Scientist: The target is subunit IIA of a PTS lactose/cellobiose transporter from Lachnospiraceae, and the binder is an 85-residue minibinder.

Target: MEGLELICFNIISSVGMAKSSYVEAMRAAAKGDYEESAAKMKEGDGYYSKGHDAHLELLSNEANGAELNAGVILMHAEDQMMAAETVRLMAEENIKLYRKIQELEGR

Starting design: GDDDPRDLVRRLATAIDEVMDLVLDALERSGIRSREDMREIQRAVVDFLSAAIDALDSPELDEESVEKVERGVEKLKDFVRSIAQ

Structure prediction before any mutation:
């Protein structure tokens, strides 16, 4: 039980850092710093992967019969994973927009 | 001019920034609380951004395309606010 809650908090922390990195990537692109933007996207993907891997391991444990009273904290962790995915999708497309704007303005 | 392509591009960027700020704020506050609502947000955001980028890539970027995207911003704002509490 306590180990499961710790894993959920680690998921939340890791994907929270991913979300922050993706926001920073968008802000860097808005300033025209595409090298920093790409670095922050890669950093975010690293954090997201750590949370995602911990989540997969946790689901593997559930399949082994530890039907879980992790309920609320696990649902929260999964919501935060989805939030980080949402921010990543926004960042990918928004960075394309900033590049397009600079192409049109800088010609 | 009235239909300066650079002005249209700036309006699209503004619309996108508004949606981003709204969604980021909702995710920070208490967030979206169901997987279905989160998936709907993801789909709506991707569809919105793709439409905006397609408008920019169109050889005939025009006022109607930009207004359509701007109306989409208002619909998405209403949707996000209705499910983010």
């Amino acid at each position: 039980m306590e180990g499961l809650e710790l894993i959920c908090f680690n998921i939340i922390s890791s994907v929270g850092m991913a979300k922050s990195s993706y926001v920073e990537a968008m802000r860097a692109a808005a300033k025209g710093d595409y090298e920093e933007s790409a670095a922050k996207m890669k950093e975010g993907d690293g954090y997201y992967s750590k949370g995602h891997d911990a989540h997969l391991e946790l689901l593997s444990n559930e399949a082994n019969g530890a039907e879980l009273n992790a309920g609320v904290i696990l649902m929260h962790a999964e919501d935060q994973m989805m939030a980080a995915e949402t921010v990543r999708l926004m960042a990918e497309e928004n960075i394309k927009l900033y590049r397009k704007i600079q192409e049109l303005e800088g010609r | 001019g009235d239909d300066d392509p650079r002005d249209l591009v700036r309006r699209l960027a503004t619309a996108i920034d508004e949606v981003m700020d709204l969604v980021l704020d909702a995710l920070e506050r208490s967030g979206i609380r169901s997987r279905e609502d989160m998936r709907e947000i993801q789909r709506a955001v991707v569809d919105f951004l793709s439409a905006a980028i397609d408008a920019l890539d169109s050889p005939e970027l025009d006022e109607e395309s930009v207004e359509k995207v701007e109306r989409g911003v208002e619909k998405l704002k209403d949707f996000v606010r209705s499910i983010a509490q």

How does it sit?

Colleague: It has no reliable placement on the target. All the structures and outcomes here come from prediction, and none is confirmed by experiment. Each mutant is compared with the template, the best design so far. Edits are always to the binder.

Scientist: What does L27->K do, in the binder's first helix?

Colleague: L27 has no dependable partners, since the template has no settled pose. The mutant is predicted to bind worse. It also fails to settle, so contacts cannot explain the drop.

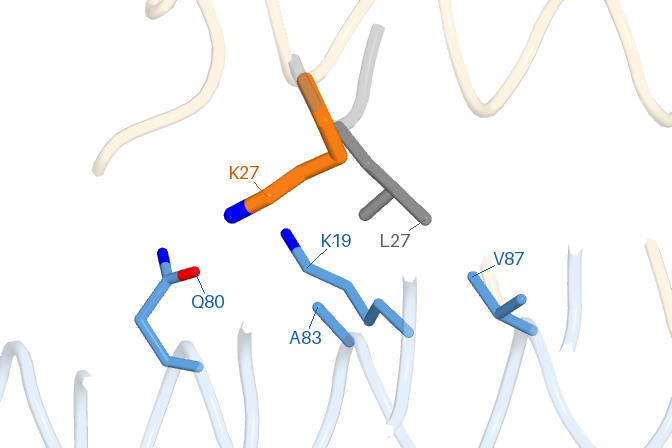
L27->K near target K19, Q80, A83 and V87, with the old side chain gray, the new one orange and the target blue. In every panel, a dashed line is a polar contact in that particular model; the text counts only contacts that most of the models share.

Scientist: And I16->W, in the same helix?

Colleague: I16 likewise has no known partners. Computed binding stays about level. The large aromatic ring brings no clear pose, and the template stays.

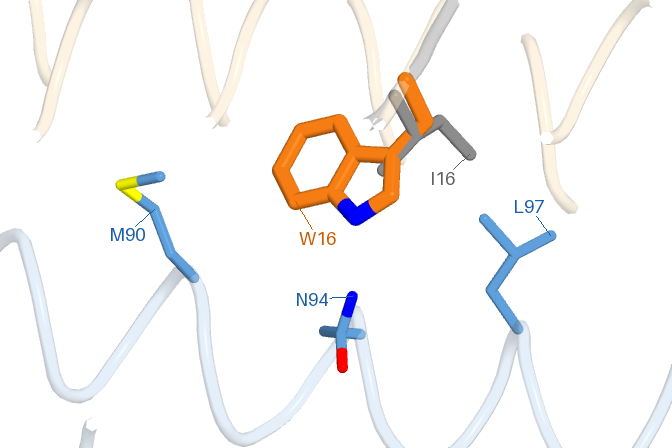
I16->W near target M90, N94 and L97.

Scientist: What about L27->F with I41->L in the second helix?

Colleague: Neither old residue has contacts we can trust. Predicted binding is essentially unchanged, and these hydrophobic swaps leave the placement uncertain.

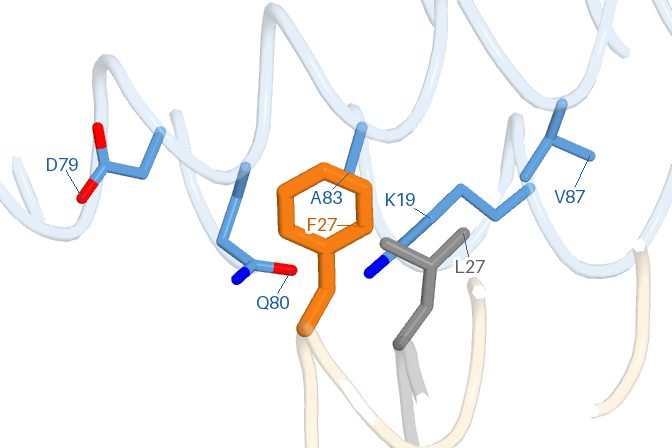
L27->F near target K19, D79, Q80, A83 and V87.

Scientist: How does M38->H fare?

Colleague: M38, in the second helix, has no established contacts either. The edit is predicted to improve binding greatly. A definite pose appears, with H38 against target M82 and A83. Its ring may fit this spot better than flexible methionine, offering both a flat surface and polar nitrogens. This becomes the template.

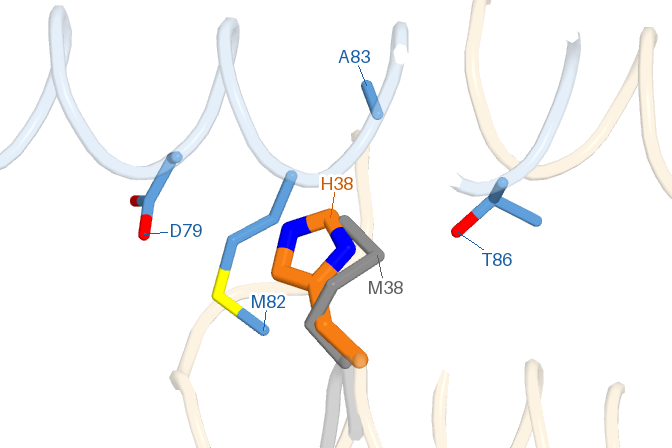
M38->H near target D79, M82, A83 and T86.

Scientist: Suppose we combine I16->R, Q42->N and A52->S.

Colleague: I16 and A52 both rest on target L97, while Q42 lies against target T86 and hydrogen-bonds to it. Computed binding goes down sharply, and the pose dissolves. Polar groups beside L97 could be costly, and the shorter asparagine may not reach T86, but these effects cannot be separated.

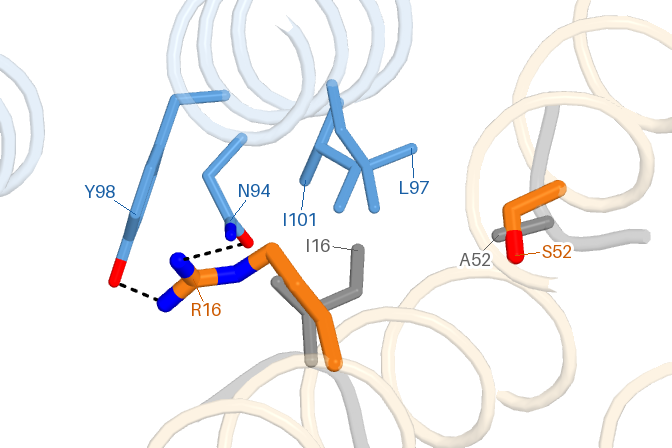
I16->R and A52->S near target N94, L97, Y98 and I101.

Scientist: What happens with R35->Y and R39->E, in the second helix?

Colleague: Both arginines lean on target M82, and R35 forms a salt bridge with target E78. The pair is predicted to improve binding and is carried forward. Y35 hydrogen-bonds to E78 and still covers M82, while E39 has no lasting contact. The first helix also trades partners: binder I16, V19 and M20 gain packing as L24 and L27 lose some. An aromatic ring plausibly suits methionine, though neither edit is isolated.

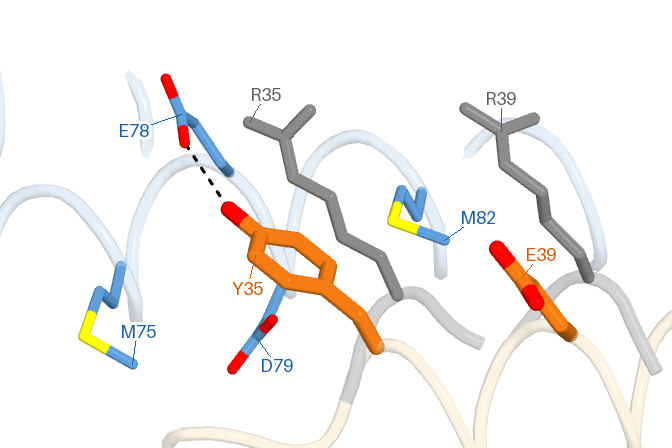
R35->Y and R39->E near target M75, E78, D79 and M82.

Scientist: And I16->K alone?

Colleague: I16 now nestles against target N94, L97 and Y98. The mutant is predicted to bind far worse. K16 hydrogen-bonds to N94 and Y98 and still touches L97, while neighboring packing rearranges. Those bonds probably cannot repay the cost of pulling a charge out of water into a largely hydrophobic patch.

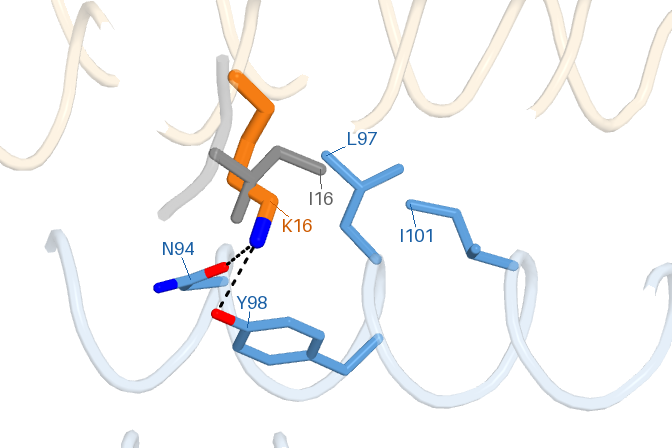
I16->K near target N94, L97, Y98 and I101.

Scientist: Take L12->P, S34->K and H38->V together.

Colleague: L12 grazes target I101, S34 in the loop brushes target D79, and H38 sits against D79, M82 and A83. Computed binding falls steeply, and no reliable pose remains. Proline can disrupt the first helix, and valine lacks histidine's ring and polarity. Either could be enough.

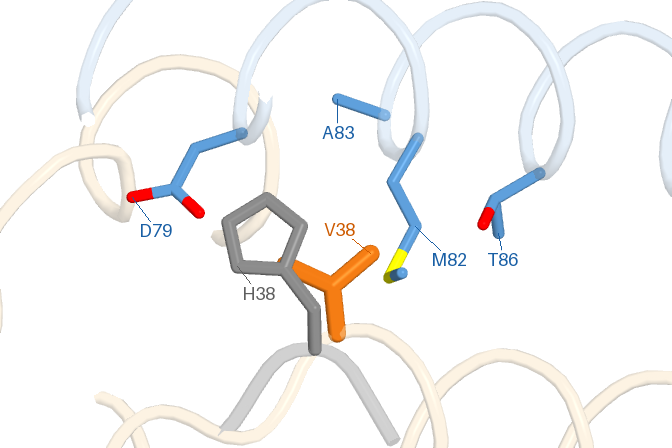
H38->V near target D79, M82, A83 and T86.

Scientist: What of L27->Q, V45->I and L49->R?

Colleague: L27 touches target A83. In the second helix, V45 and L49 both cover target L89 and M90, with L49 also reaching E93. These edits are predicted to impair binding severely. Q27 keeps A83, but I45 holds only M90. R49 trades L89 and M90 for a salt bridge to E93, close to the like charge of target K96. Lost hydrophobic packing and repulsion may outweigh that bridge.

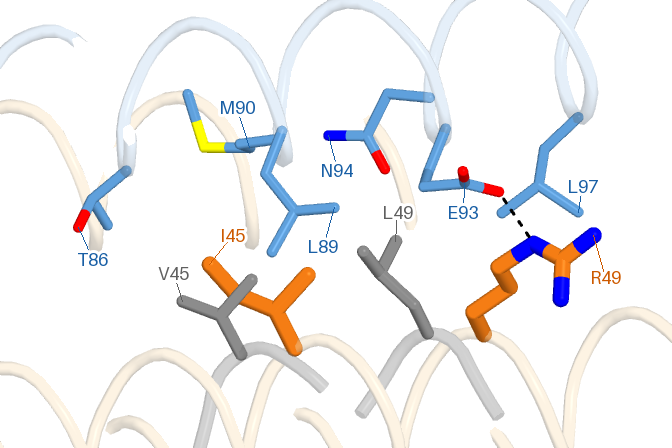
L49->R and V45->I near target T86, L89, M90, E93, N94 and L97.

Scientist: How about V9->I, L12->Y and L27->M, all in the first helix?

Colleague: V9 meets target L104 and E105, L12 skims I101, and L27 rests on A83. Predicted binding is much weaker. The pose shifts, putting I9 on I101 and Y12 on L97, while M27 stays on A83. Binder I16 loses target Y98, and binder R33 loses target M75 and D79. Extra bulk may push the helix out of register.

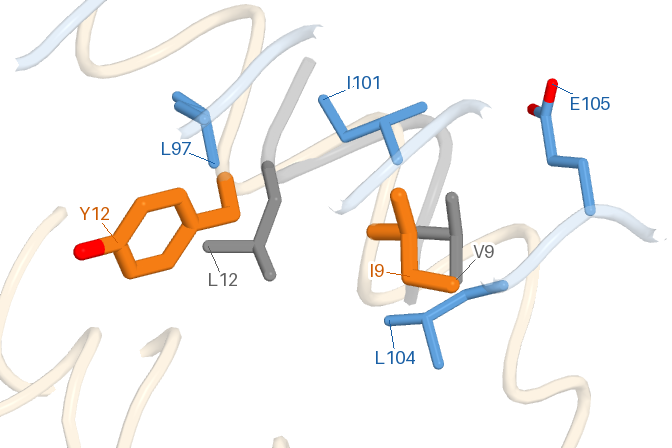
V9->I and L12->Y near target L97, I101, L104 and E105.

Scientist: What do D17->E, L49->I and P59->G do?

Colleague: D17 hydrogen-bonds to target Y98, L49 lies on L89, M90 and E93, and P59, in a loop, has no regular partner. Computed binding goes up, making this the template. I49 sits against E93 and L97, E17 only brushes Y98, and G59 grazes target L104 and R107. Binder L24 gains target V87 and M90, and Q42 gains L89, though some first-helix contacts go. Better hydrophobic fit may be responsible, but the credit belongs to the set.

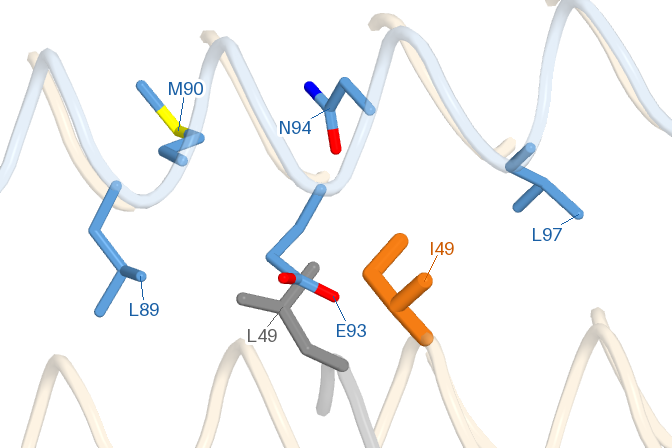
L49->I near target L89, M90, E93, N94 and L97.

Scientist: And D21->E, E39->R and I49->L?

Colleague: D21 and E39 have no persistent contacts, whereas I49 touches target E93 and L97. This mutant is predicted to bind worse. E21 and R39 remain uninvolved, L49 misses L97, and binder V46 loses E93. That suggests isoleucine's branching fits better, although the charge reversal at 39 could also matter.

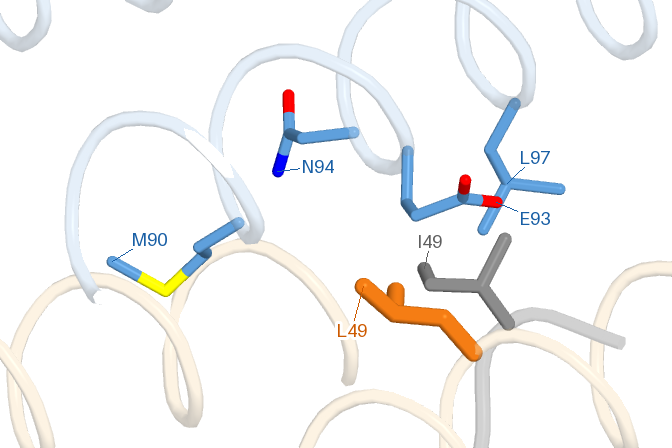
I49->L near target M90, E93, N94 and L97.

Scientist: What about L27->Q with G31->Q in the loop?

Colleague: L27 lies across target A83 and T86, and G31 has no stable partner. Computed binding drops a long way. Q27 hydrogen-bonds to target K19 and the backbone of A83 but leaves T86, and binder L24 loses target V87 and M90. Q31 finds no partner. The polar bonds seem a poor trade for the packing, though replacing glycine might also strain the loop.

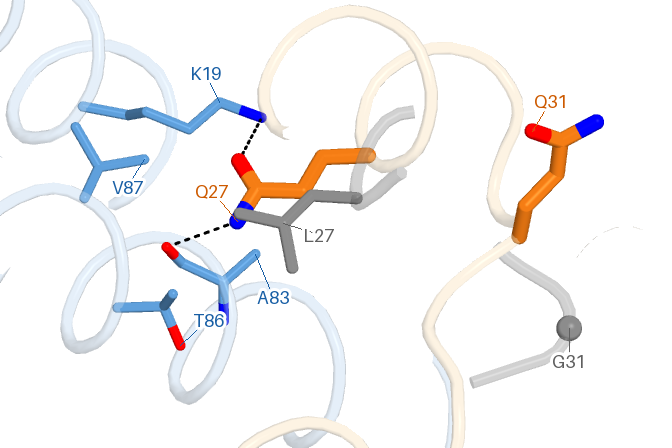
L27->Q and G31->Q near target K19, A83, T86 and V87.

Scientist: Then L27->Y by itself?

Colleague: It replaces the same leucine on target A83 and T86, and is predicted to impair binding. Y27 keeps both contacts and adds a hydrogen bond to T86, yet binder L24 loses V87 and M90, and V46 loses E93. The ring may be too bulky to let its neighbors sit close.

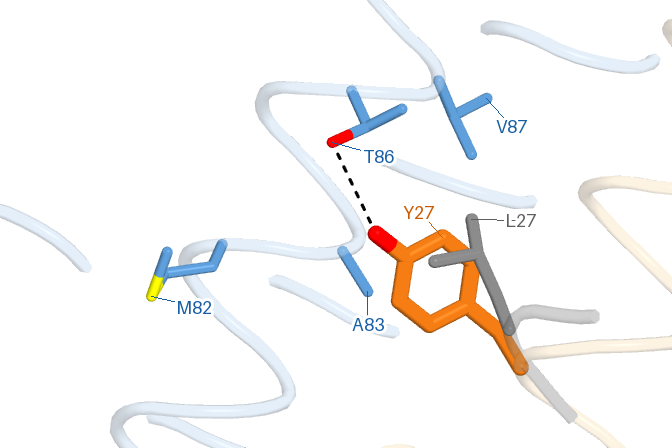
L27->Y near target M82, A83, T86 and V87.

Scientist: And L27->F on this template?

Colleague: Again the leucine's partners are target A83 and T86. Computed binding goes down heavily. F27 keeps only A83, and the binder moves: its R6, V9 and R10 gain contacts around target K100 to L104, while L24 loses M90 and H38 loses M82. Bulk is again a plausible cause. The earlier neutral mutant containing F27 had no settled pose to disturb.

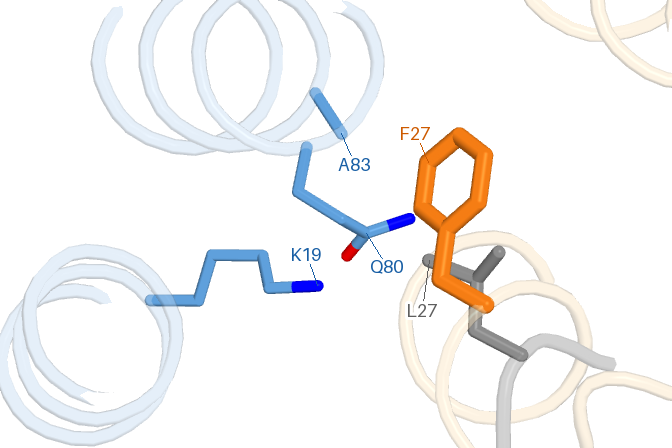
L27->F near target K19, Q80 and A83, with the old binder laid onto the new pose.

Scientist: What comes of M20->Q, L27->R and D57->E?

Colleague: M20 contacts target M26 and M90, L27 covers A83 and T86, and D57, in the second helix, forms a salt bridge with target K100. The mutant is predicted to bind much worse, with no dependable pose. Making the hydrophobic positions polar seems likelier to blame than lengthening the acid, but that is an inference.

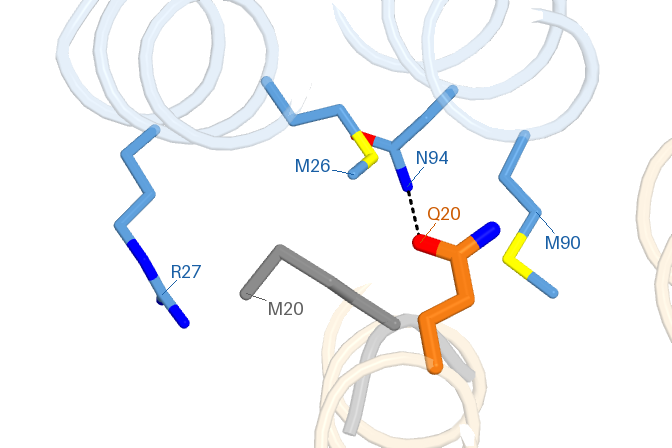
M20->Q near target M26, R27, M90 and N94.

Scientist: How do T14->D, Y35->A and Q42->E fare?

Colleague: T14 has no consistent contact, Y35 rests on target M82, and Q42 touches T86 and L89, hydrogen-bonding to T86. Computed binding hardly moves, so the template stays. D14 remains free, A35 only grazes M82, and E42 preserves glutamine's contacts, probably because it has the same reach and can accept a hydrogen bond. The ring at 35 looks dispensable, at least in this combination.

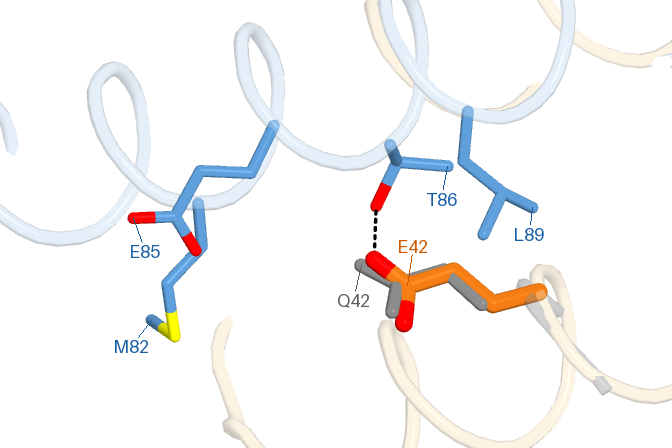
Q42->E near target M82, E85, T86 and L89.

Scientist: What does H38->S do?

Colleague: In this template H38 hydrogen-bonds to target D79 and presses on M82 and A83. The edit is predicted to impair binding drastically, and the pose is lost. Serine is polar but probably too short to do either job. Since methionine also gives no settled pose, the combination of ring shape and polarity seems to matter.

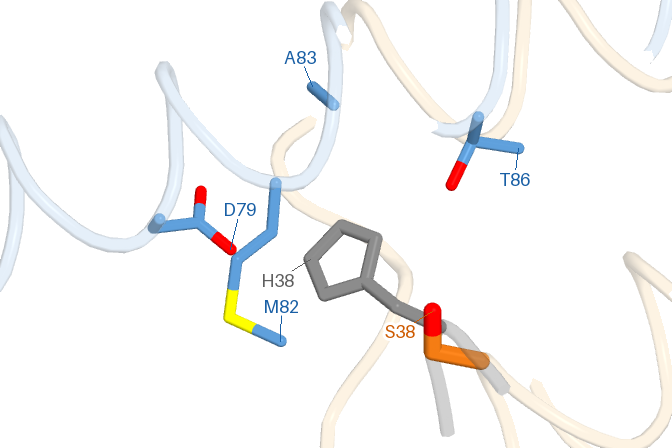
H38->S near target D79, M82, A83 and T86, with the mutant laid onto the template's pose.

Scientist: And I32->D, Y35->N and I53->P?

Colleague: I32, in the loop, brushes target D79, Y35 lies on M82, and I53 lightly touches K96, L97 and K100. Predicted binding falls substantially. In a shifted pose, D32 has no steady partner, N35 grazes M75 and D79, and P53 skims E93. Binder V23 and L24 lose M90, and H38 loses A83. Proline may distort the second helix, and D32 may be repelled by D79, but neither is tested alone.

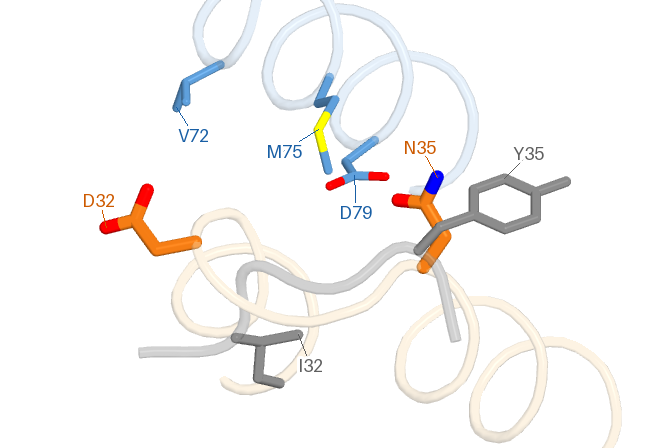
Y35->N and I32->D near target V72, M75 and D79, with the old binder laid onto the new pose.

Scientist: Which design comes out best overall?

Colleague: The template carrying D17->E, R35->Y, M38->H, R39->E, L49->I and P59->G. It has a confident modelled interface and is predicted to bind far better than the start.

Final design: GDDDPRDLVRRLATAIEEVMDLVLDALERSGIRSYEDHEEIQRAVVDFISAAIDALDSGELDEESVEKVERGVEKLKDFVRSIAQ

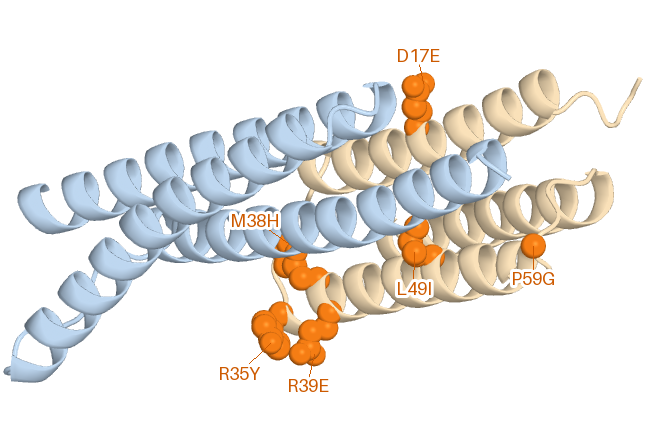
The whole final complex, with the target pale blue, the binder pale orange and side chains that differ from the start as orange spheres.

Scientist: So what does this target want from a binder?

Colleague: The predictions favor two helices laid along its helical face from D79 to E105. Histidine at binder position 38, against target D79, M82 and A83, has the strongest support. They also favor a hydrophobic strip on the first helix: L27 on target A83 and T86, M20, V23 and L24 around target M90, I16 on L97 and Y98, and V9 and L12 on I101. On the second helix, V45, V46, I49, A52 and L56 follow the target from L89 to L104.

Among polar contacts, glutamine or glutamate at binder position 42 can hydrogen-bond to target T86, and binder D57 pairs with target K100. Position 35 appears more forgiving.

The predictions disfavor lysine at 16, aromatic rings at 27 and a small residue at 38. With less certainty, because those edits come in groups, they also disfavor polar residues at 20, 27 and 49, extra bulk at 9 and 12, and proline within the helices. A new hydrogen bond or salt bridge is not expected to make up for disturbed hydrophobic packing here.